User: The target is the GST C-terminal domain of glutathione S-transferase U25 from Arabidopsis thaliana.

Target sequence: DPYQRAQAKFWGDFIDKKVYASARLIWGAKGEEHEAGKKEFIEILKTLESELGDKTYFGGETFGYVDIALIGFYSWFEAYEKFGSFSIEAECPKLIAWGKRCVERESVAKSLPDSEKIIKF

Starting binder: SEERERLLKQKEMLLIELQAMNGPHTRRAIMNAVFKLSGDGSIESVSLDDLKKIAREYAGYSDEEIEKFLNQ

Co-folded model of the target and the binder:
């Protein structure tokens, strides 16, 4: 479906540009830049949560490309929360539920690092 | 059916690995290449062989590294 392909490309590109850049400011910047990056990161996640809506995955009932693009960042959510002193679950509970659903898939569980093993330095 | 599920799992694993191990520019290039091969935008519509070619071309994986990863 050309529409679904276009949507997957758009949201994948959105994630690679926006999530990456704003998350970098959370752990790599200080002062006003850090605070602006954190605020932007939260708004970006809320935008993605709105796109997820009540769907099981971003691809609907099937695990798709947008899910793959975002699930790598999910492994780092705990670190972002620590560096930014905020709760992603408080801001975006549906994204946290989505991440938990994704890691129940064998493909995801085998491919992603355990969040407890993520280096906090 | 079992073969279909196994192939889909392998495709997902390889794509996740490619997205996890590469920076934003390479991730975008990989996804653009995948979308050109995917008729309906689904992971299943892209052959595992084509995903292996993308891994070699864009991320520099060897055949041995790919097989080791997919057989874990």
């Amino acid at each position: 479906d050309p529409y679904q392909r276009a949507q997957a490309k758009f949201w994948g590109d959105f994630i690679d540009k926006k999530v990456y850049a704003s998350a970098r400011l959370i752990w790599g910047a200080k002062g006003e830049e850090h605070e602006a990056g954190k605020k932007e990161f939260i708004e970006i996640l809320k935008t993605l949560e709105s796109e997820l809506g009540d769907k099981t995955y971003f691809g609907g009932e099937t695990f798709g490309y947008v899910d793959i693009a975002l699930i790598g960042f999910y492994s780092w959510f705990e670190a972002y929360e620590k560096f930014g002193s905020f709760s992603i679950e408080a801001e975006c509970p549906k994204l946290i539920a989505w991440g938990k659903r994704c890691v129940e898939r064998e493909s995801v569980a085998k491919s992603l690092p355990d969040s407890e093993k993520i280096i906090k330095f | 059916s079992e073969e279909r599920e196994r192939l889909l799992k392998q495709k997902e694993m390889l794509l996740i690995e490619l997205q996890a191990m590469n920076g934003p520019h390479t991730r975008r290039a990989i996804m653009n290449a995948v979308f050109k091969l995917s008729g309906d935008g689904s992971i299943e519509s892209v052959s595992l062989d084509d995903l292996k070619k993308i891994a070699r071309e864009y991320a520099g994986y060897s055949d041995e590294e790919i097989e080791k990863f997919l057989n874990q």

Advisor: All structures and binding outcomes here are predicted by a model, not measured.

User: The first step is F35L, in the binder's second helix. What happens?

Advisor: Computed binding goes up, and F35L enters the baseline. Leu35 rests against the target's Ala8, Lys9 and Tyr65, just as phenylalanine does, while binder Ile16 loses touch with target Leu112. The smaller side chain may fit more comfortably, but the contacts don't explain the gain.

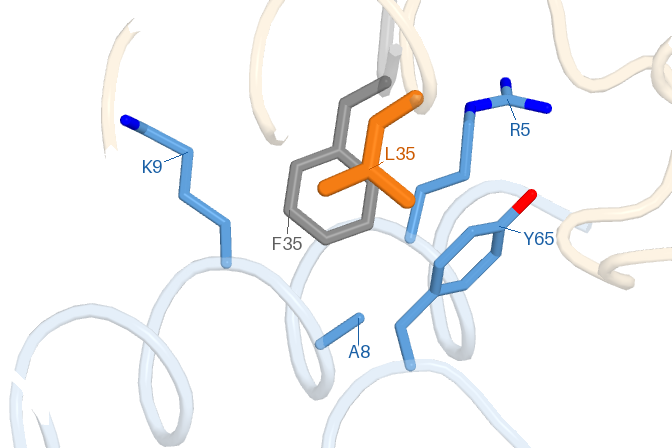
F35L, with the old side chain gray, the new one orange, and target Arg5, Ala8, Lys9 and Tyr65 blue. These views use one predicted model apiece and draw its polar contacts as dashes; the text goes by what most predictions agree on, which may be fewer bonds.

User: What about R28S, in the same helix?

Advisor: It performs about the same in silico, so the baseline stands. Binder Arg28 forms a salt bridge with target Asp13 but sits near the target's positive Lys17. Serine hydrogen-bonds to Asp13 instead, so losing an attraction and a repulsion together may even out.

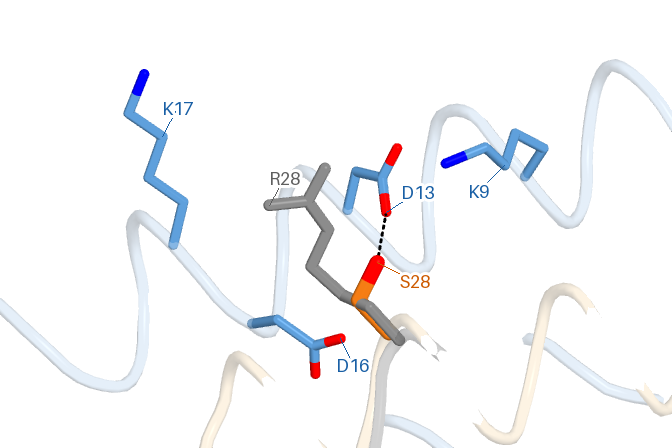
R28S beside target Asp13, Asp16 and Lys17.

User: And G41E, in the loop after that helix?

Advisor: Computed binding hardly moves, and Gly41 stays. Where glycine only grazes the target, glutamate lies against its Asp1, Gln4 and Arg5, with a hydrogen bond to the Asp1 backbone and a salt bridge to Arg5. Binder Asp40 loses its backbone hydrogen bond to Asp1, possibly offsetting these gains.

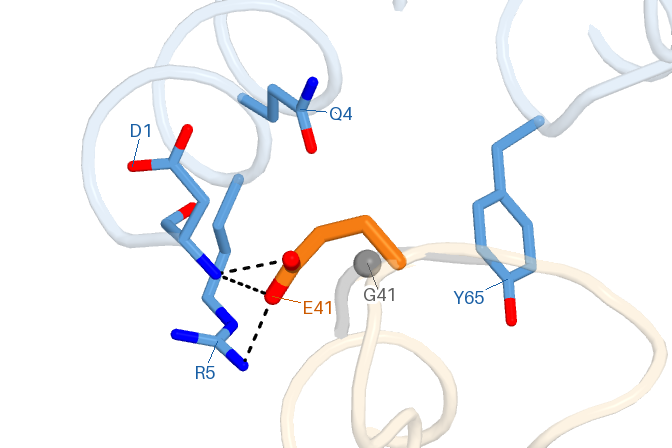
G41E with target Asp1, Gln4, Arg5 and Tyr65.

User: How does A20R in the first helix fare together with M31V in the second?

Advisor: The pair is about as likely to bind as the baseline, by the model, and is not kept. Binder Arg20 reaches further than alanine, meeting target Pro113 and hydrogen-bonding to the Ser111 backbone. The shorter Val31 gives up methionine's contact with target Tyr65. One mutation may mask the other.

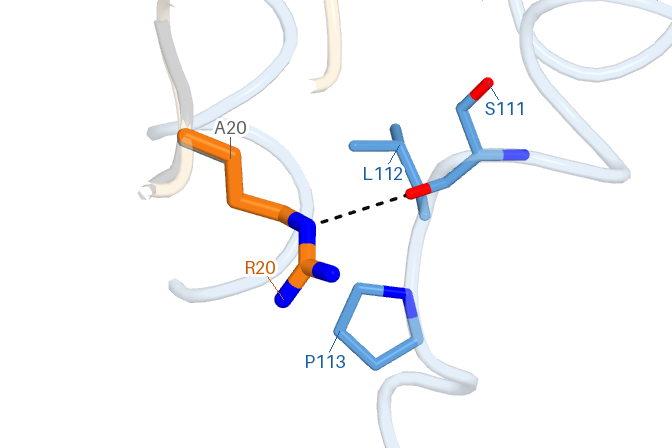
A20R near target Ser111, Leu112 and Pro113.

User: What does M13K do, in the first helix?

Advisor: Computed binding stays roughly level, so Met13 remains. Methionine lies along target Ser107 and Lys110, and lysine along Ser107 and Ser111. Another long, flexible chain seems an adequate substitute on this polar surface.

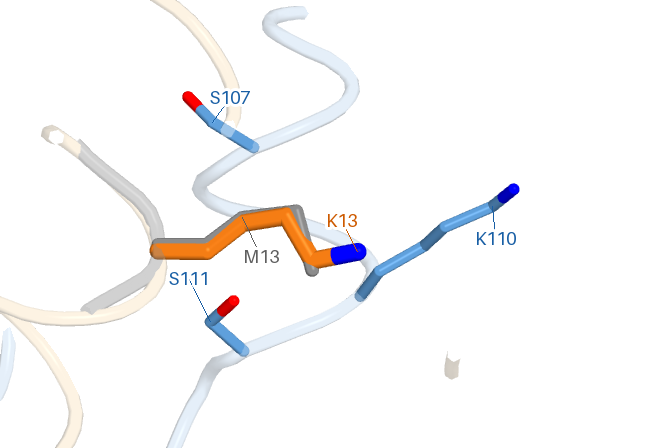
M13K alongside target Ser107, Lys110 and Ser111.

User: And P24N with R27M, both in the second helix?

Advisor: This design underperforms by a wide margin in silico and is dropped. Binder Asn24 loses proline's contact with target Tyr20. Met27 cannot reproduce arginine's salt bridge to target Asp16 or its hydrogen bond to the Ala69 backbone, and binder Arg28's bridge to target Asp13 also goes. Losing these polar anchors is a plausible cause, though neither mutation is isolated.

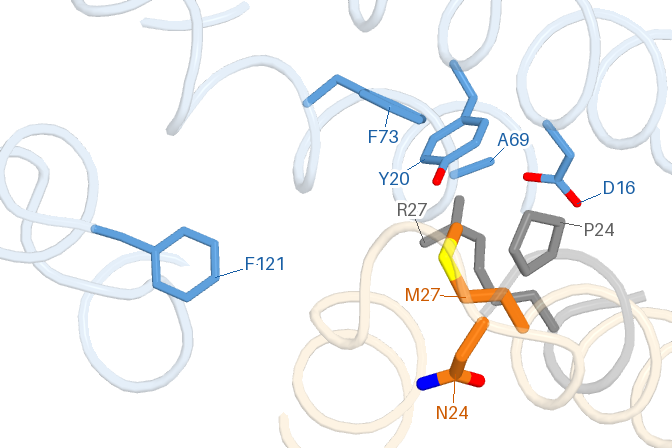
R27M and P24N among target Asp16, Tyr20, Ala69 and Phe73.

User: Back in the first helix, what about M13L?

Advisor: Computed binding goes down, so the baseline keeps Met13. Leucine touches target Ser107 but not Lys110. Lysine also loses Lys110, yet picks up Ser111, which suggests that branched leucine lacks the reach this position needs.

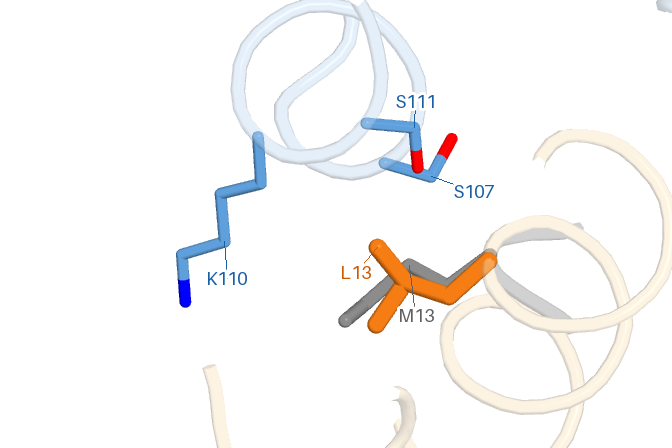
M13L with target Ser107, Lys110 and Ser111.

User: How does G41D do in the loop?

Advisor: It roughly ties the baseline in silico and is not adopted. Like glutamate, aspartate adds a salt bridge to target Arg5 and a hydrogen bond to the Asp1 backbone, while binder Asp40 loses its own bond there. Binder Arg28's bridge to target Asp13 disappears too. Both acids appear merely to exchange interactions.

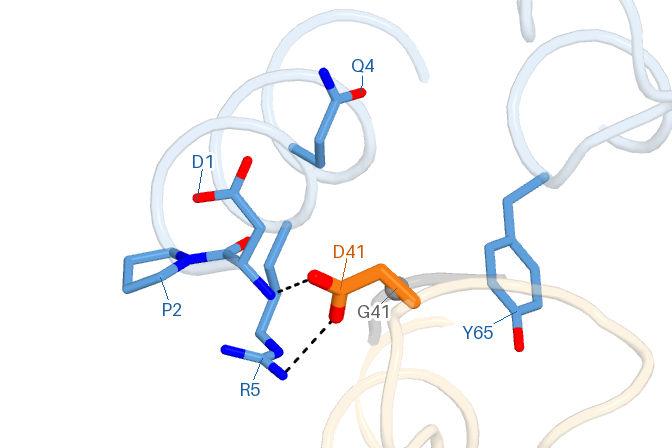
G41D beside target Asp1, Gln4, Arg5 and Tyr65.

User: Suppose the step combines M13Y and A20D in the first helix?

Advisor: The result is less likely to bind, by the model, and neither is kept. Binder Tyr13 meets target Lys110 and Ser111 but leaves Ser107, against which binder Lys9 and Glu12 also stop nestling. Asp20, like alanine, only skims the target. The bulky ring may shift the helix, but the added charge could also be responsible.

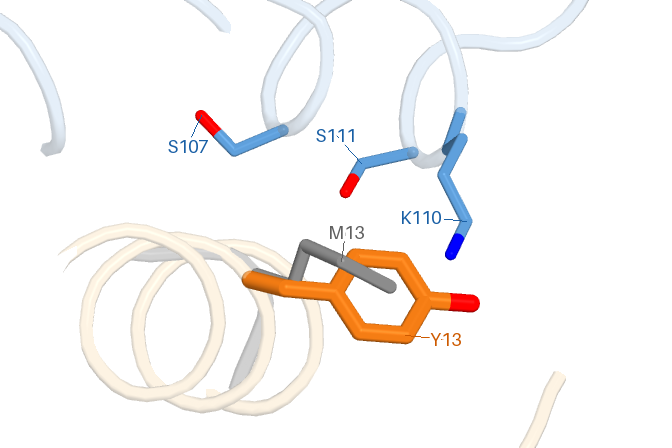
M13Y near target Ser107, Lys110 and Ser111.

User: And M13K with I16T, a helical turn apart?

Advisor: Computed binding falls, leaving the baseline as it is. Binder Ile16 sits against target Ile68, Val108 and Ser111, whereas threonine retains only Ser111. Lys13 trades methionine's contacts for a backbone hydrogen bond to that serine, and binder Lys9 loses its salt bridge to target Glu106. Since M13K alone is neutral, the likelier cause is putting small, polar threonine on a hydrophobic patch.

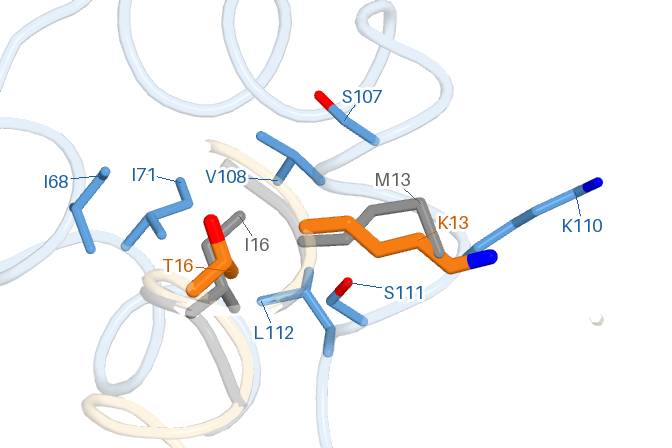
I16T and M13K with target Ile68, Ser107, Val108, Lys110 and Ser111.

User: What about E17H in the first helix with I43V in the loop?

Advisor: The pair outperforms in silico, and both join the baseline. Binder Glu17 only brushes target Lys117, and histidine has no consistent partner. Val43 keeps target Gly64 and Tyr65 but releases Phe63 and Ile68. Meanwhile, binder Leu15 gains Tyr65, Ile16 gains Phe63, and Met13 makes a backbone hydrogen bond to target Ser111. A smaller loop residue may let the first helix settle closer.

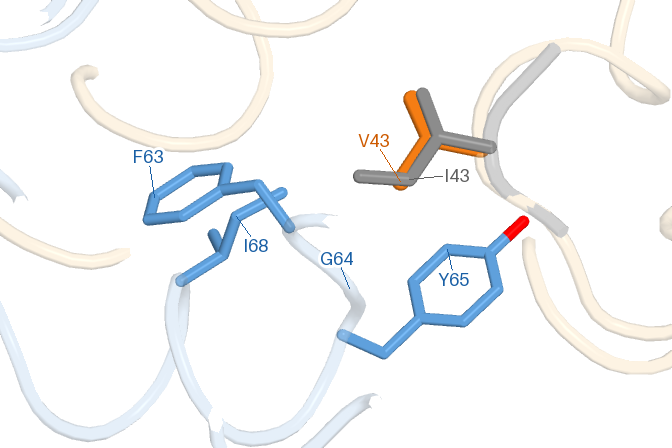
I43V among target Phe63, Gly64, Tyr65 and Ile68.

User: What if V43I restores the isoleucine while His17 stays?

Advisor: Computed binding goes down slightly, so Val43 is retained. Isoleucine regains target Phe63 and Ile68, but those new contacts from binder Met13, Leu15 and Ile16 vanish. This suggests valine supplies at least part of the previous gain.

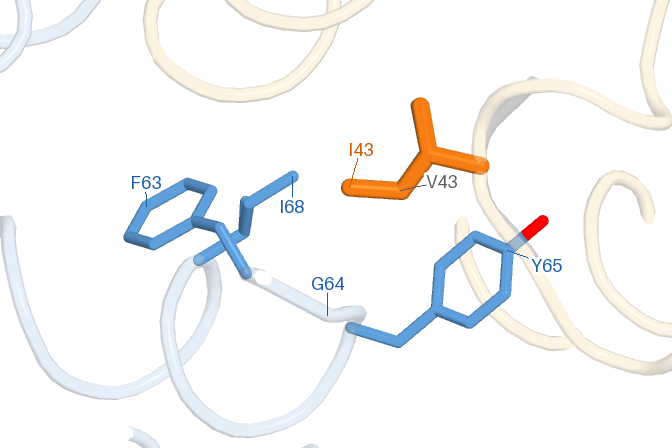
V43I beside target Phe63, Gly64, Tyr65 and Ile68.

User: How about L15Y, in the first helix?

Advisor: It is far less likely to bind, by the model, and Leu15 stays. Leucine fits against target Tyr65 and Ile68, while tyrosine keeps only Ile68. Binder Glu12 also loses its close fit with target Phe63 and Ser107, so the larger ring probably disturbs how the helix sits.

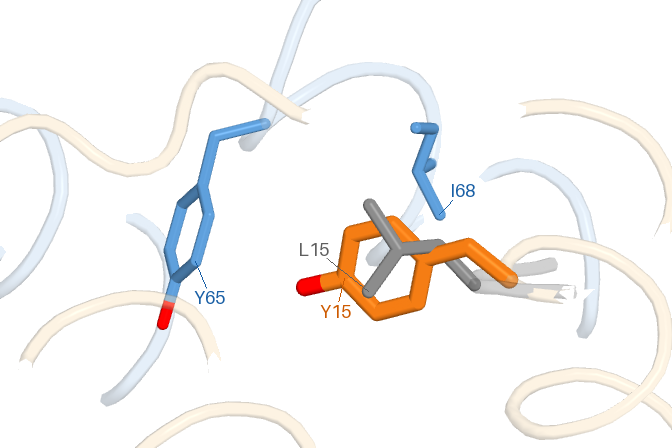
L15Y with target Tyr65 and Ile68.

User: And K9I, earlier in that helix?

Advisor: Computed binding rises, and the baseline takes on K9I. Binder Lys9 forms a salt bridge with target Glu106 but lies close to target Lys110. Isoleucine still touches Glu106 and Ser107 without carrying a charge, so relief from repulsion may outweigh the lost bridge.

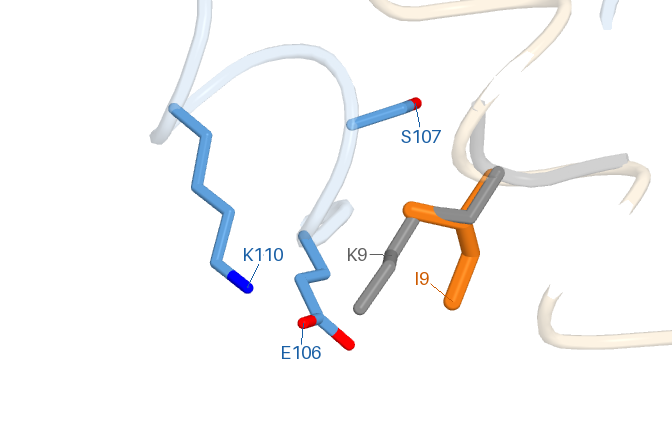
K9I near target Glu106, Ser107 and Lys110.

User: What does the second-helix mutation R28S do on this baseline?

Advisor: It again makes little difference in silico, so Arg28 stays. Here arginine leans against the target's like-charged Lys17, while serine scarcely reaches target Asp13 and Asp16. Binder Leu14 and His17 gain contact with target Phe121, without evident net benefit.

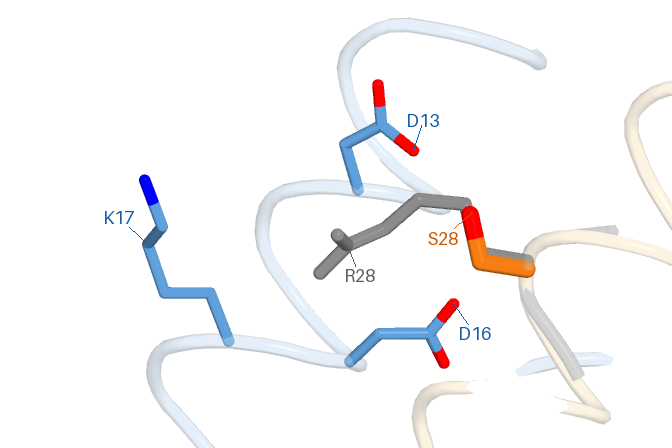
R28S alongside target Asp13, Asp16 and Lys17.

User: Which design is best overall?

Advisor: The one carrying K9I, E17H, F35L and I43V, which far outperforms the starting binder in silico.

Final binder: SEERERLLIQKEMLLIHLQAMNGPHTRRAIMNAVLKLSGDGSVESVSLDDLKKIAREYAGYSDEEIEKFLNQ

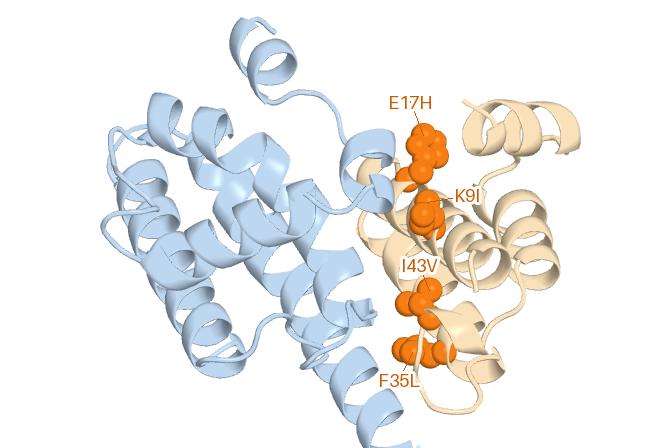
The final complex, with the target pale blue, the binder pale orange, and side chains that differ from the start as orange spheres.

User: What does this target want from a binder?

Advisor: The predictions favor aliphatic side chains on the hydrophobic surface around target Phe63, Tyr65, Ile68 and Val108. That means binder Leu15 and Ile16, with leucine over phenylalanine at 35 and, slightly, valine over isoleucine at 43.

Along target Glu106 to Ser111, they favor uncharged isoleucine at binder position 9 and a long, flexible chain at 13, while binder Glu12, never varied, pairs with target Arg105. They also favor keeping binder Pro24 and Arg27, tested only together, against target Tyr20 and Asp16.

Extra salt bridges from binder position 41 bring no computed gain, and position 28 tolerates serine. The predictions argue against tyrosine at 15, leucine at 13, probably threonine at 16, combining Tyr13 with Asp20, and replacing Pro24 and Arg27 together.